# Designing a Minibinder for a CHAD Domain-Containing Protein

The target is the CHAD domain-containing protein of Mucilaginibacter sp. NFR10.

Target sequence: MKRHLRSFVKNDEQEDLHRFRTGVKKLRALLILGDSAAEDVTLEKRFKPVRKIFKQAGEIRNAYINQELGKAVGENTDFIREQQQIMKITTRRFNADKDQHSAWLRKTRRSLLKRIRPISKHHLSLYYRQQLEIIATTIKPSPF

Starting binder sequence: PPPSPSEVEGFSPEERKAVRKFVIEILQKNGLDFSPEEIKELAELLMSMVSESGIESYIEKFLN

Backbone model:
Amino acid sequence: MKRHLRSFVKNDEQEDLHRFRTGVKKLRALLILGDSAAEDVTLEKRFKPVRKIFKQAGEIRNAYINQELGKAVGENTDFIREQQQIMKITTRRFNADKDQHSAWLRKTRRSLLKRIRPISKHHLSLYYRQQLEIIATTIKPSPF
Amino acid sequence: PPPSPSEVEGFSPEERKAVRKFVIEILQKNGLDFSPEEIKELAELLMSMVSESGIESYIEKFLN
């Protein structure tokens, strides 16, 4: 993720923001899964600073996507120019905050590593067996 | 006869199916939308993280 942000600041490539945002979505989903599978863990809450970076990158991506959709459907030039201006303004703001983004990534890394624990295979299996047991007590299959 | 679950090194087919259903349920509860391929990847990542440092390694890879 940090590599893609540095590359975006240097090269202004939309693919870097796309890959950054994809990585954030996957990591957030994994933290939510970990919190749900584990006892007494609040990993997703500690991810909030990275979610702020994600939202700021999303403003740039939305303007870019709207530009491309507008061009594809033959939208008038005023709409496309407006989205181009939004993209320029949002990119300038995003790049101005690059050191804050780096600090938030470092803080989040430290916070998650202090709290992370291996997920118990038994705990994952137990969660789903409890769901199957509820179903089984409602419907009892016949033995031979 | 039913297949024996694998207790030694990994997840049995039933356990893998259960983990995938767990992933789908939790993602739906949180309003997260992923492709079937991404759901399979997340389930595999979650199962790999039952080892001692699996999640730590993943966090280091993503945030470093």
């Amino acid at each position: 993720m940090k590599r893609h942000l540095r590359s975006f600041v240097k090269n202004d490539e939309q693919e870097d923001l796309h890959r950054f945002r994809t990585g954030v979505k996957k990591l957030r989903a994994l933290l939510i899964l970990g919190d749900s599978a584990a006892e007494d863990v609040t990993l997703e809450k500690r991810f909030k600073p990275v979610r702020k970076i994600f939202k700021q990158a999303g403003e740039i991506r939305n303007a870019y996507i709207n530009q491309e959709l507008g061009k594809a459907v033959g939208e008038n030039t005023d709409f496309i120019r407006e989205q181009q201006q939004i993209m320029k303004i949002t990119t300038r703001r995003f790049n101005a905050d690059k050191d804050q983004h780096s600090a938030w990534l470092r803080k989040t890394r430290r916070s998650l590593l202090k709290r992370i624990r291996p997920i118990s295979k038994h705990h994952l299996s137990l969660y789903y067996r409890q769901q199957l047991e509820i179903i089984a007590t409602t419907i009892k299959p016949s033995p031979f | 006869p039913p297949p024996s679950p694998s207790e030694v090194e990994g997840f049995s087919p039933e356990e893998r199916k259960a983990v995938r259903k767990f992933v789908i349920e939790i993602l739906q509860k949180n309003g997260l939308d992923f492709s079937p391929e991404e759901i399979k990847e997340l389930a595999e990542l979650l199962m790999s993280m039952v080892s001692e440092s699996g999640i730590e390694s993943y966090i280091e890879k993503f945030l470093n």

All structures here are predicted, and each effect is computed from the modelled interface rather than measured.

## Helix 2 and the turn into helix 4

Round 1 introduces E52D into the starting design, the current lead, and produces a loss in predicted binding. Early in binder helix 4, E52 only grazes target P118, whereas the shorter aspartate rests against it. Elsewhere, binder N30 loses target I32. These small shifts do not clearly explain the loss, and E52 stays.

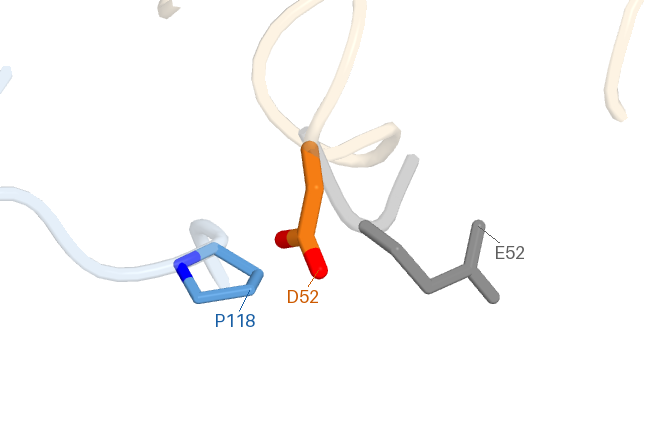
E52D beside target P118, with the old side chain gray, the new one orange and the target blue. The close-ups each come from a single predicted structure, whose polar contacts are dashed; the description keeps to bonds found in a majority of the models.

Should I26H be adopted in round 2, the target is expected to be held far more weakly. Binder I26, in helix 2, lies against target L33 and S36, and the histidine variant cannot be placed reliably. A polar ring probably suits this leucine contact poorly, and isoleucine is kept.

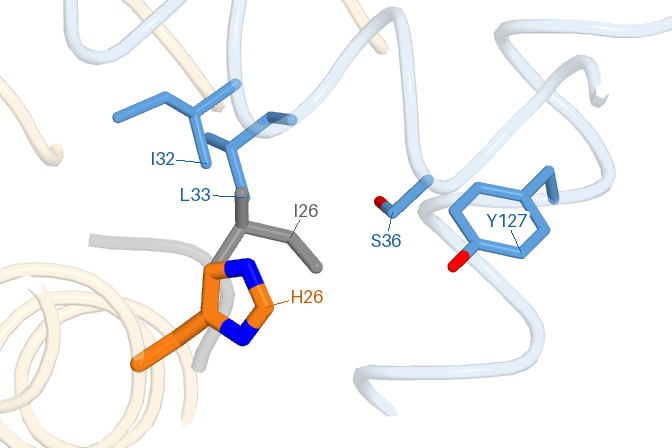
I26H with target I32, L33, S36 and Y127.

When V50S is applied in round 3, predicted binding persists about unchanged. Binder V50, in helix 3, leans on target I119, while serine only brushes P118 and I119. Binder L46 gains target L30, perhaps compensating, although N30 again loses target I32. The mutation is not retained.

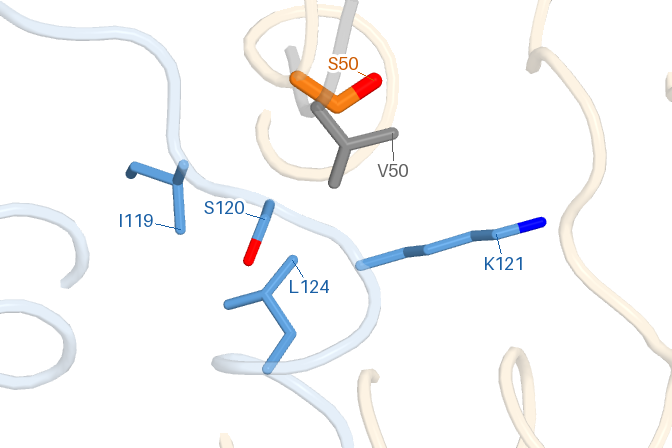
V50S with target I119, S120, K121 and L124.

In round 4, F22L renders the modelled binder far less sticky toward the target. From helix 2, the phenylalanine spans target L33, S36, A37, L124 and Y127. Leucine keeps only Y127 of these and meets target Y128 and Q131 instead. The broad ring appears necessary to bridge the two stretches of target helix, and it stays.

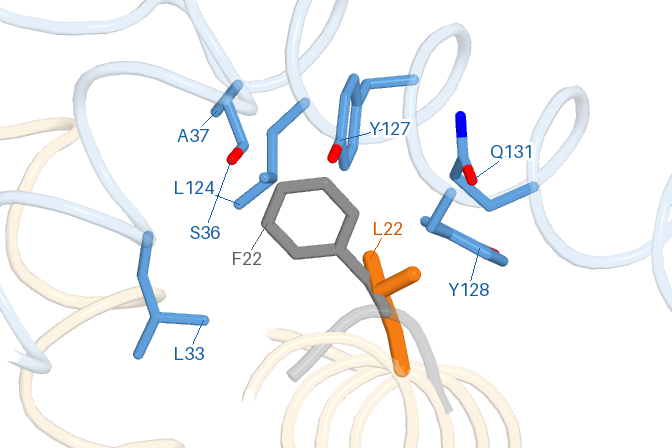
F22L among target L33, S36, A37, L124, Y127, Y128 and Q131.

## The faces of helices 4 and 3

Round 5 combines I55L, E56R and E60D in helix 4, and predicted binding is worse than that of the current lead. Position 55 still touches target I116, and D60 preserves the salt bridge to target R109. R56 keeps its contact with target L113 and adds a hydrogen bond to that residue's backbone. The contacts leave the decline unexplained, and the set is dropped.

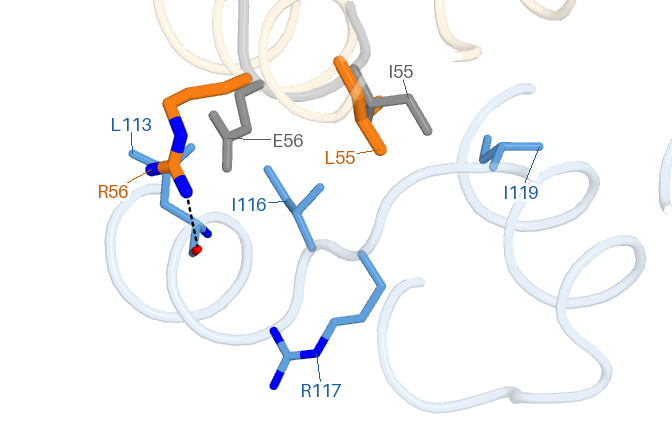
I55L and E56R near target L113, I116, R117 and I119.

For the E56R, E60D and L63R variant of round 6, computed binding strength shrinks sharply, and no dependable pose emerges. In the current lead, L63 nestles among target M1, L27, T108 and R109. Placing a charge there, beside another arginine, is a plausible cause, though the mutation is not tested alone. None is kept.

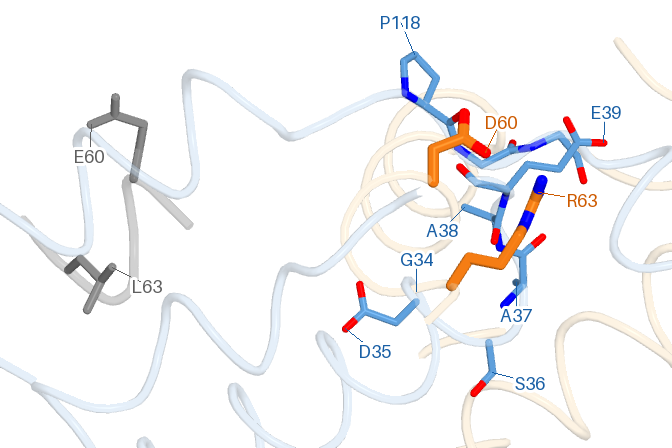
L63R and E60D laid onto the earlier pose, with target residues including S36, A37, P118 and I119.

Introduced into the current lead in round 7, E38K produces a large loss in predicted binding. E38, in helix 3, only skims target K26, yet the lysine variant has no reliable placement. Reversing the charge probably creates repulsion near K26, which also forms a salt bridge with binder E41. Even a lightly touching residue can matter, and glutamate remains.

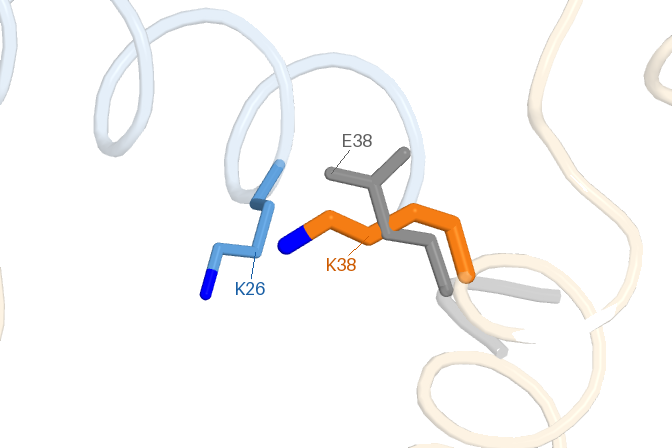
E38K beside target K26.

Should E25K, M49I and E60D be adopted in round 8, the predicted hold on the target becomes far weaker, with no trustworthy pose. Binder E25 has no stable partner, and E60 pairs with target R109. M49, in helix 3, touches target L30 and shares a backbone hydrogen bond with target I119. Branched isoleucine may fit badly there, but the blame cannot be assigned, and all three are discarded.

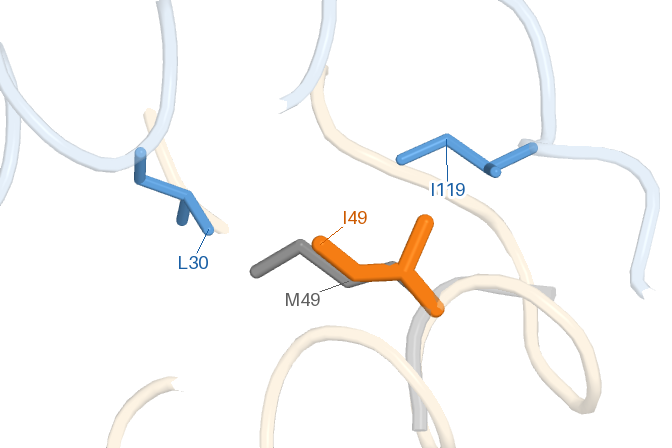
M49I laid onto the earlier pose, with target L30 and I119.

## The outer edge of helix 2

When G10L, K21E and E25K are applied in round 9, binding should persist about unchanged. Loop position 10 keeps its hydrogen bond to target K121, which uses the binder's backbone and so needs no particular side chain. E21 gives up target Y128, and position 25 remains unengaged. Binder F62 gains target V24 and F47, while L63 loses target M1. The current lead stands.

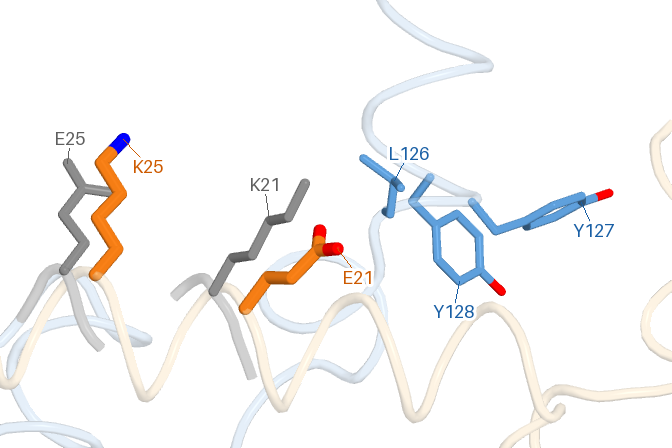
K21E and E25K near target L126, Y127 and Y128.

In round 10, K21V leaves the modelled binder about as sticky as before. Valine lies against target Y128 just as lysine does. Together with the previous round, this suggests that the positive charge at 21 contributes little. The mutation is not carried forward.

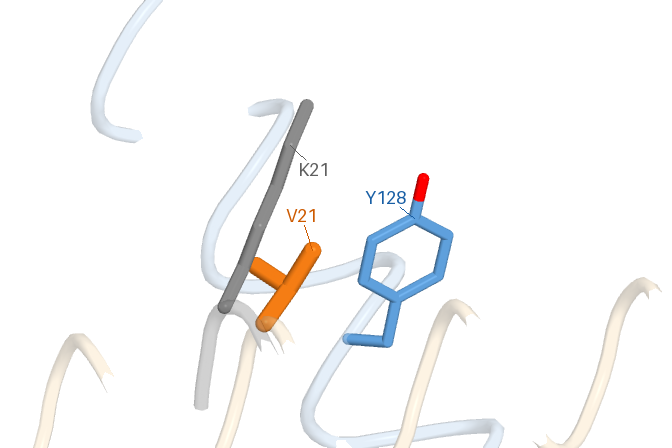
K21V beside target Y128.

## Helix 4 and its C-terminal tip

Predicted binding after S51D, I55V and F62G, in round 11, is far worse than that of the current lead, and the pose is uncertain. Binder S51 sits in a loop at the fringe of target P118, and I55 touches target I116. F62 contacts target M1 and G23 and forms a backbone hydrogen bond with M1. Glycine removes the ring and may loosen the helix, although the other mutations could contribute. The set is rejected.

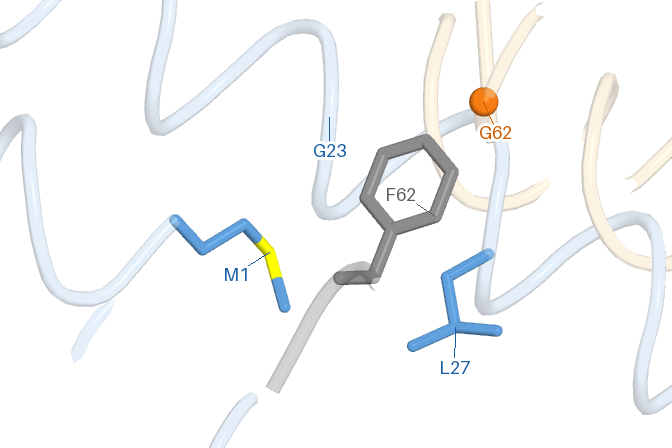
F62G laid onto the earlier pose, with target M1, G23 and L27.

For the E7K, I55L and L63M variant of round 12, predicted binding strength shrinks. Position 7, in helix 1, has no lasting contact either way, and L55 still meets target I116. Methionine keeps the partners of L63 and adds target L105, so lost contacts are not the explanation. I55L, shared with round 5, is a suspect but is never isolated. The current lead is unchanged.

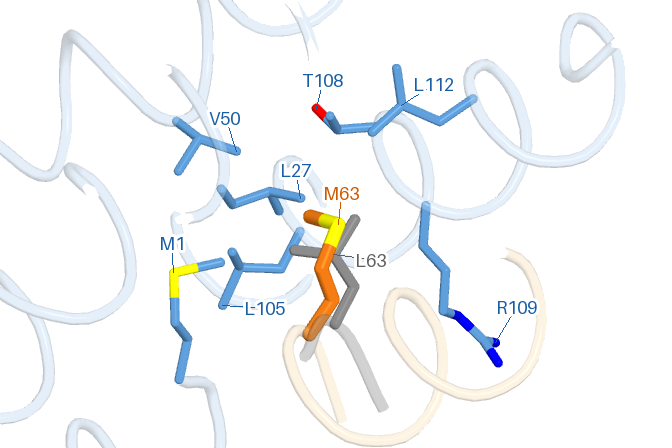
L63M among target M1, L27, V50, L105, T108, R109 and L112.

Introduced together in round 13, F22L, E60D and L63E produce a large loss in predicted binding, leaving no credible pose. F22L is already very costly alone. Shortening the salt-bridge partner of target R109 and putting a carboxylate near target L27 may add to the damage, but their shares are unknown. None is retained.

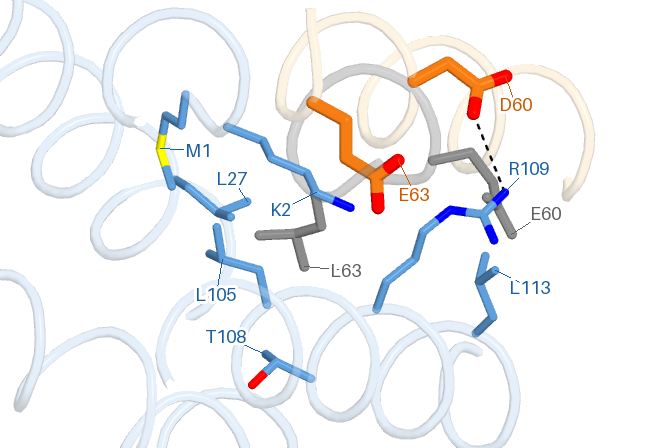
L63E and E60D near target M1, L27, L105, T108 and R109.

Should L63F be adopted in round 14, the target is expected to be held more tightly. Phenylalanine keeps target L27, T108 and R109 and, in place of M1, reaches target V50, L105 and L112. The larger nonpolar side chain probably fills this pocket more completely. Nearby, binder I55 gains target R117, and I59 loses target I116. This variant becomes the current lead.

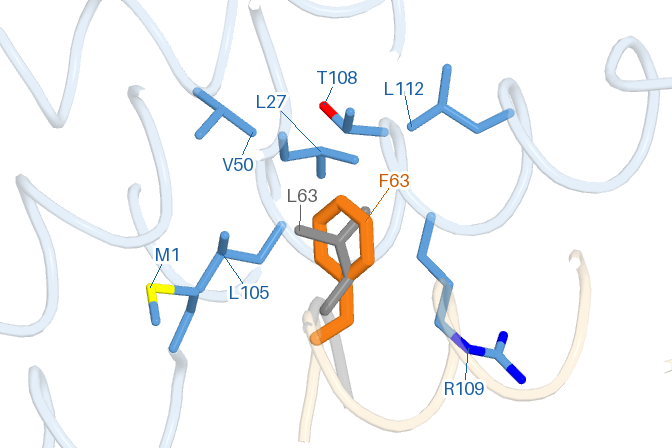
L63F among target M1, L27, V50, L105, T108, R109 and L112.

## The nonpolar surface beneath helices 3 and 4

When E15V, L42W and F63K are applied in round 15, binding should weaken greatly. The binder adopts a different pose. V15, in helix 2, cannot form the salt bridge to target K121, and K63 leaves the pocket, as might be expected of a charge among leucines. Position 42, in helix 3, trades target A29 for L31, L43 and I116, perhaps because tryptophan is too bulky for the old site. All three are dropped.

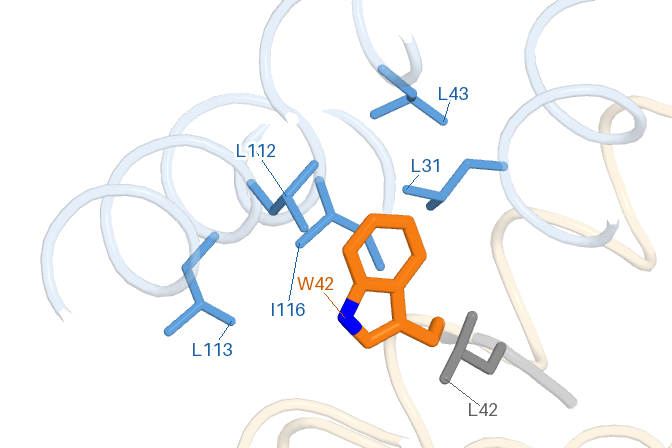
L42W with the old binder laid onto the new pose, near target L31, L43 and I116.

In round 16, E9S, M49I and I59L render the modelled binder far less sticky. S9, in helix 1, loses a glancing touch on target K121, while L59 extends from target L113 to L27, L112 and I116. I49 keeps target L30 but loses I116 and I119, including the backbone hydrogen bond. That loss is a likely cause, consistent with round 8, though neither round isolates M49I. The set is discarded.

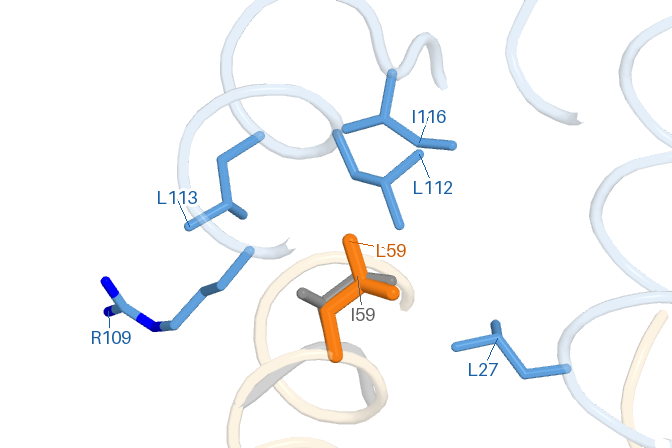
I59L with target L27, R109, L112, L113 and I116.

Predicted binding after I55E, in round 17, is worse than that of the current lead. Isoleucine covers target I116, R117 and P118, whereas glutamate finds no stable partner, even with that arginine nearby. Binder I59 regains target I116, but the lost nonpolar packing apparently matters more. I55 stays.

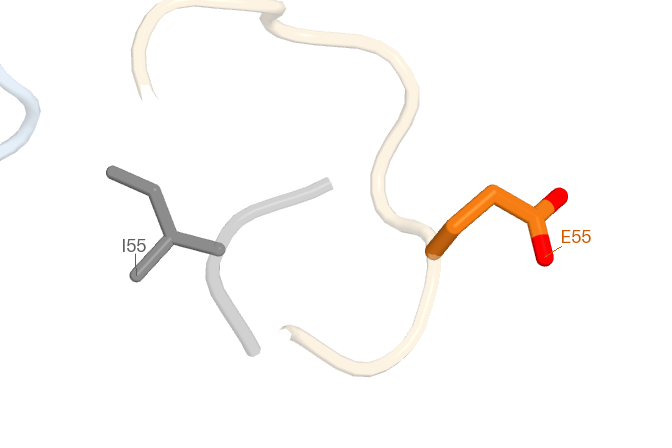
I55E with the old binder laid onto the new pose and no target residue close enough to draw.

For the S57A, Y58M and I59L variant of round 18, predicted binding strength grows greatly. Position 57 stays out of contact, though alanine generally favors a helix. M58 keeps target L30 but releases L27, and L59 adds target L112 to L113. Binder E38 and E52 settle against target K26 and P118, respectively, while L42 loses target A29 and F62 loses its packing against target M1. Helix 4 may seat better overall, but no single mutation can take the credit. All three are kept.

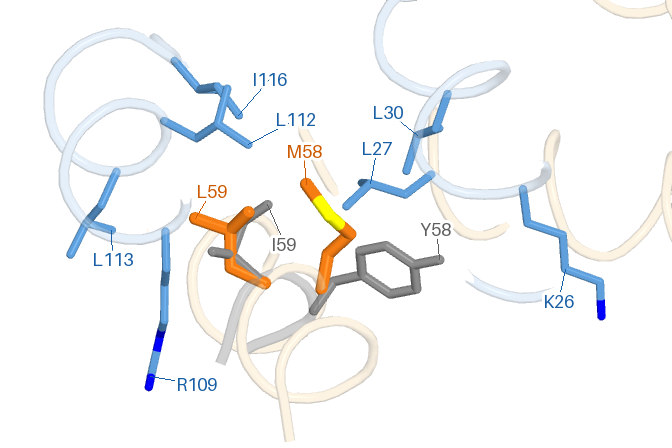
I59L and Y58M near target K26, L27, L30, L112 and L113.

## The whole interface

The best design carries S57A, Y58M, I59L and L63F. It is predicted to bind far better than the start, with a confidently modelled interface.

Final binder sequence: PPPSPSEVEGFSPEERKAVRKFVIEILQKNGLDFSPEEIKELAELLMSMVSESGIEAMLEKFFN

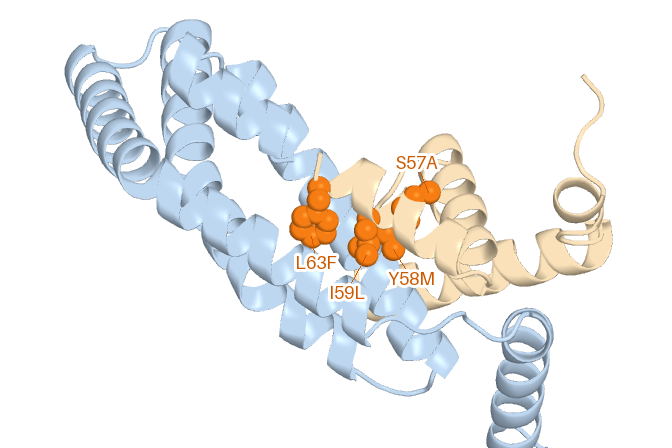
The final complex, with the target pale blue, the binder pale orange and side chains that differ from the start as orange spheres.

The predictions favor a nonpolar interface with aromatic anchors: binder F22 between target L33 and Y127, and F63 in the pocket lined by target L27, L105 and L112. They also favor isoleucine at binder positions 26 and 55, and A57, M58 and L59 as a group. Binder M49 and F62 provide packing and backbone hydrogen bonds to target I119 and M1, although the case for keeping them rests on combined mutations.

Around this core, the favored design sets acidic side chains against basic ones, with binder E38 and E41 at target K26, E15 at target K121 and E60 at target R109. Binder positions 21 and 50 appear tolerant. The predictions disfavor leucine at 22, histidine at 26, lysine at 38, aspartate at 52 and glutamate at 55, and every combination that puts a charge at 63 is expected to bind far more weakly.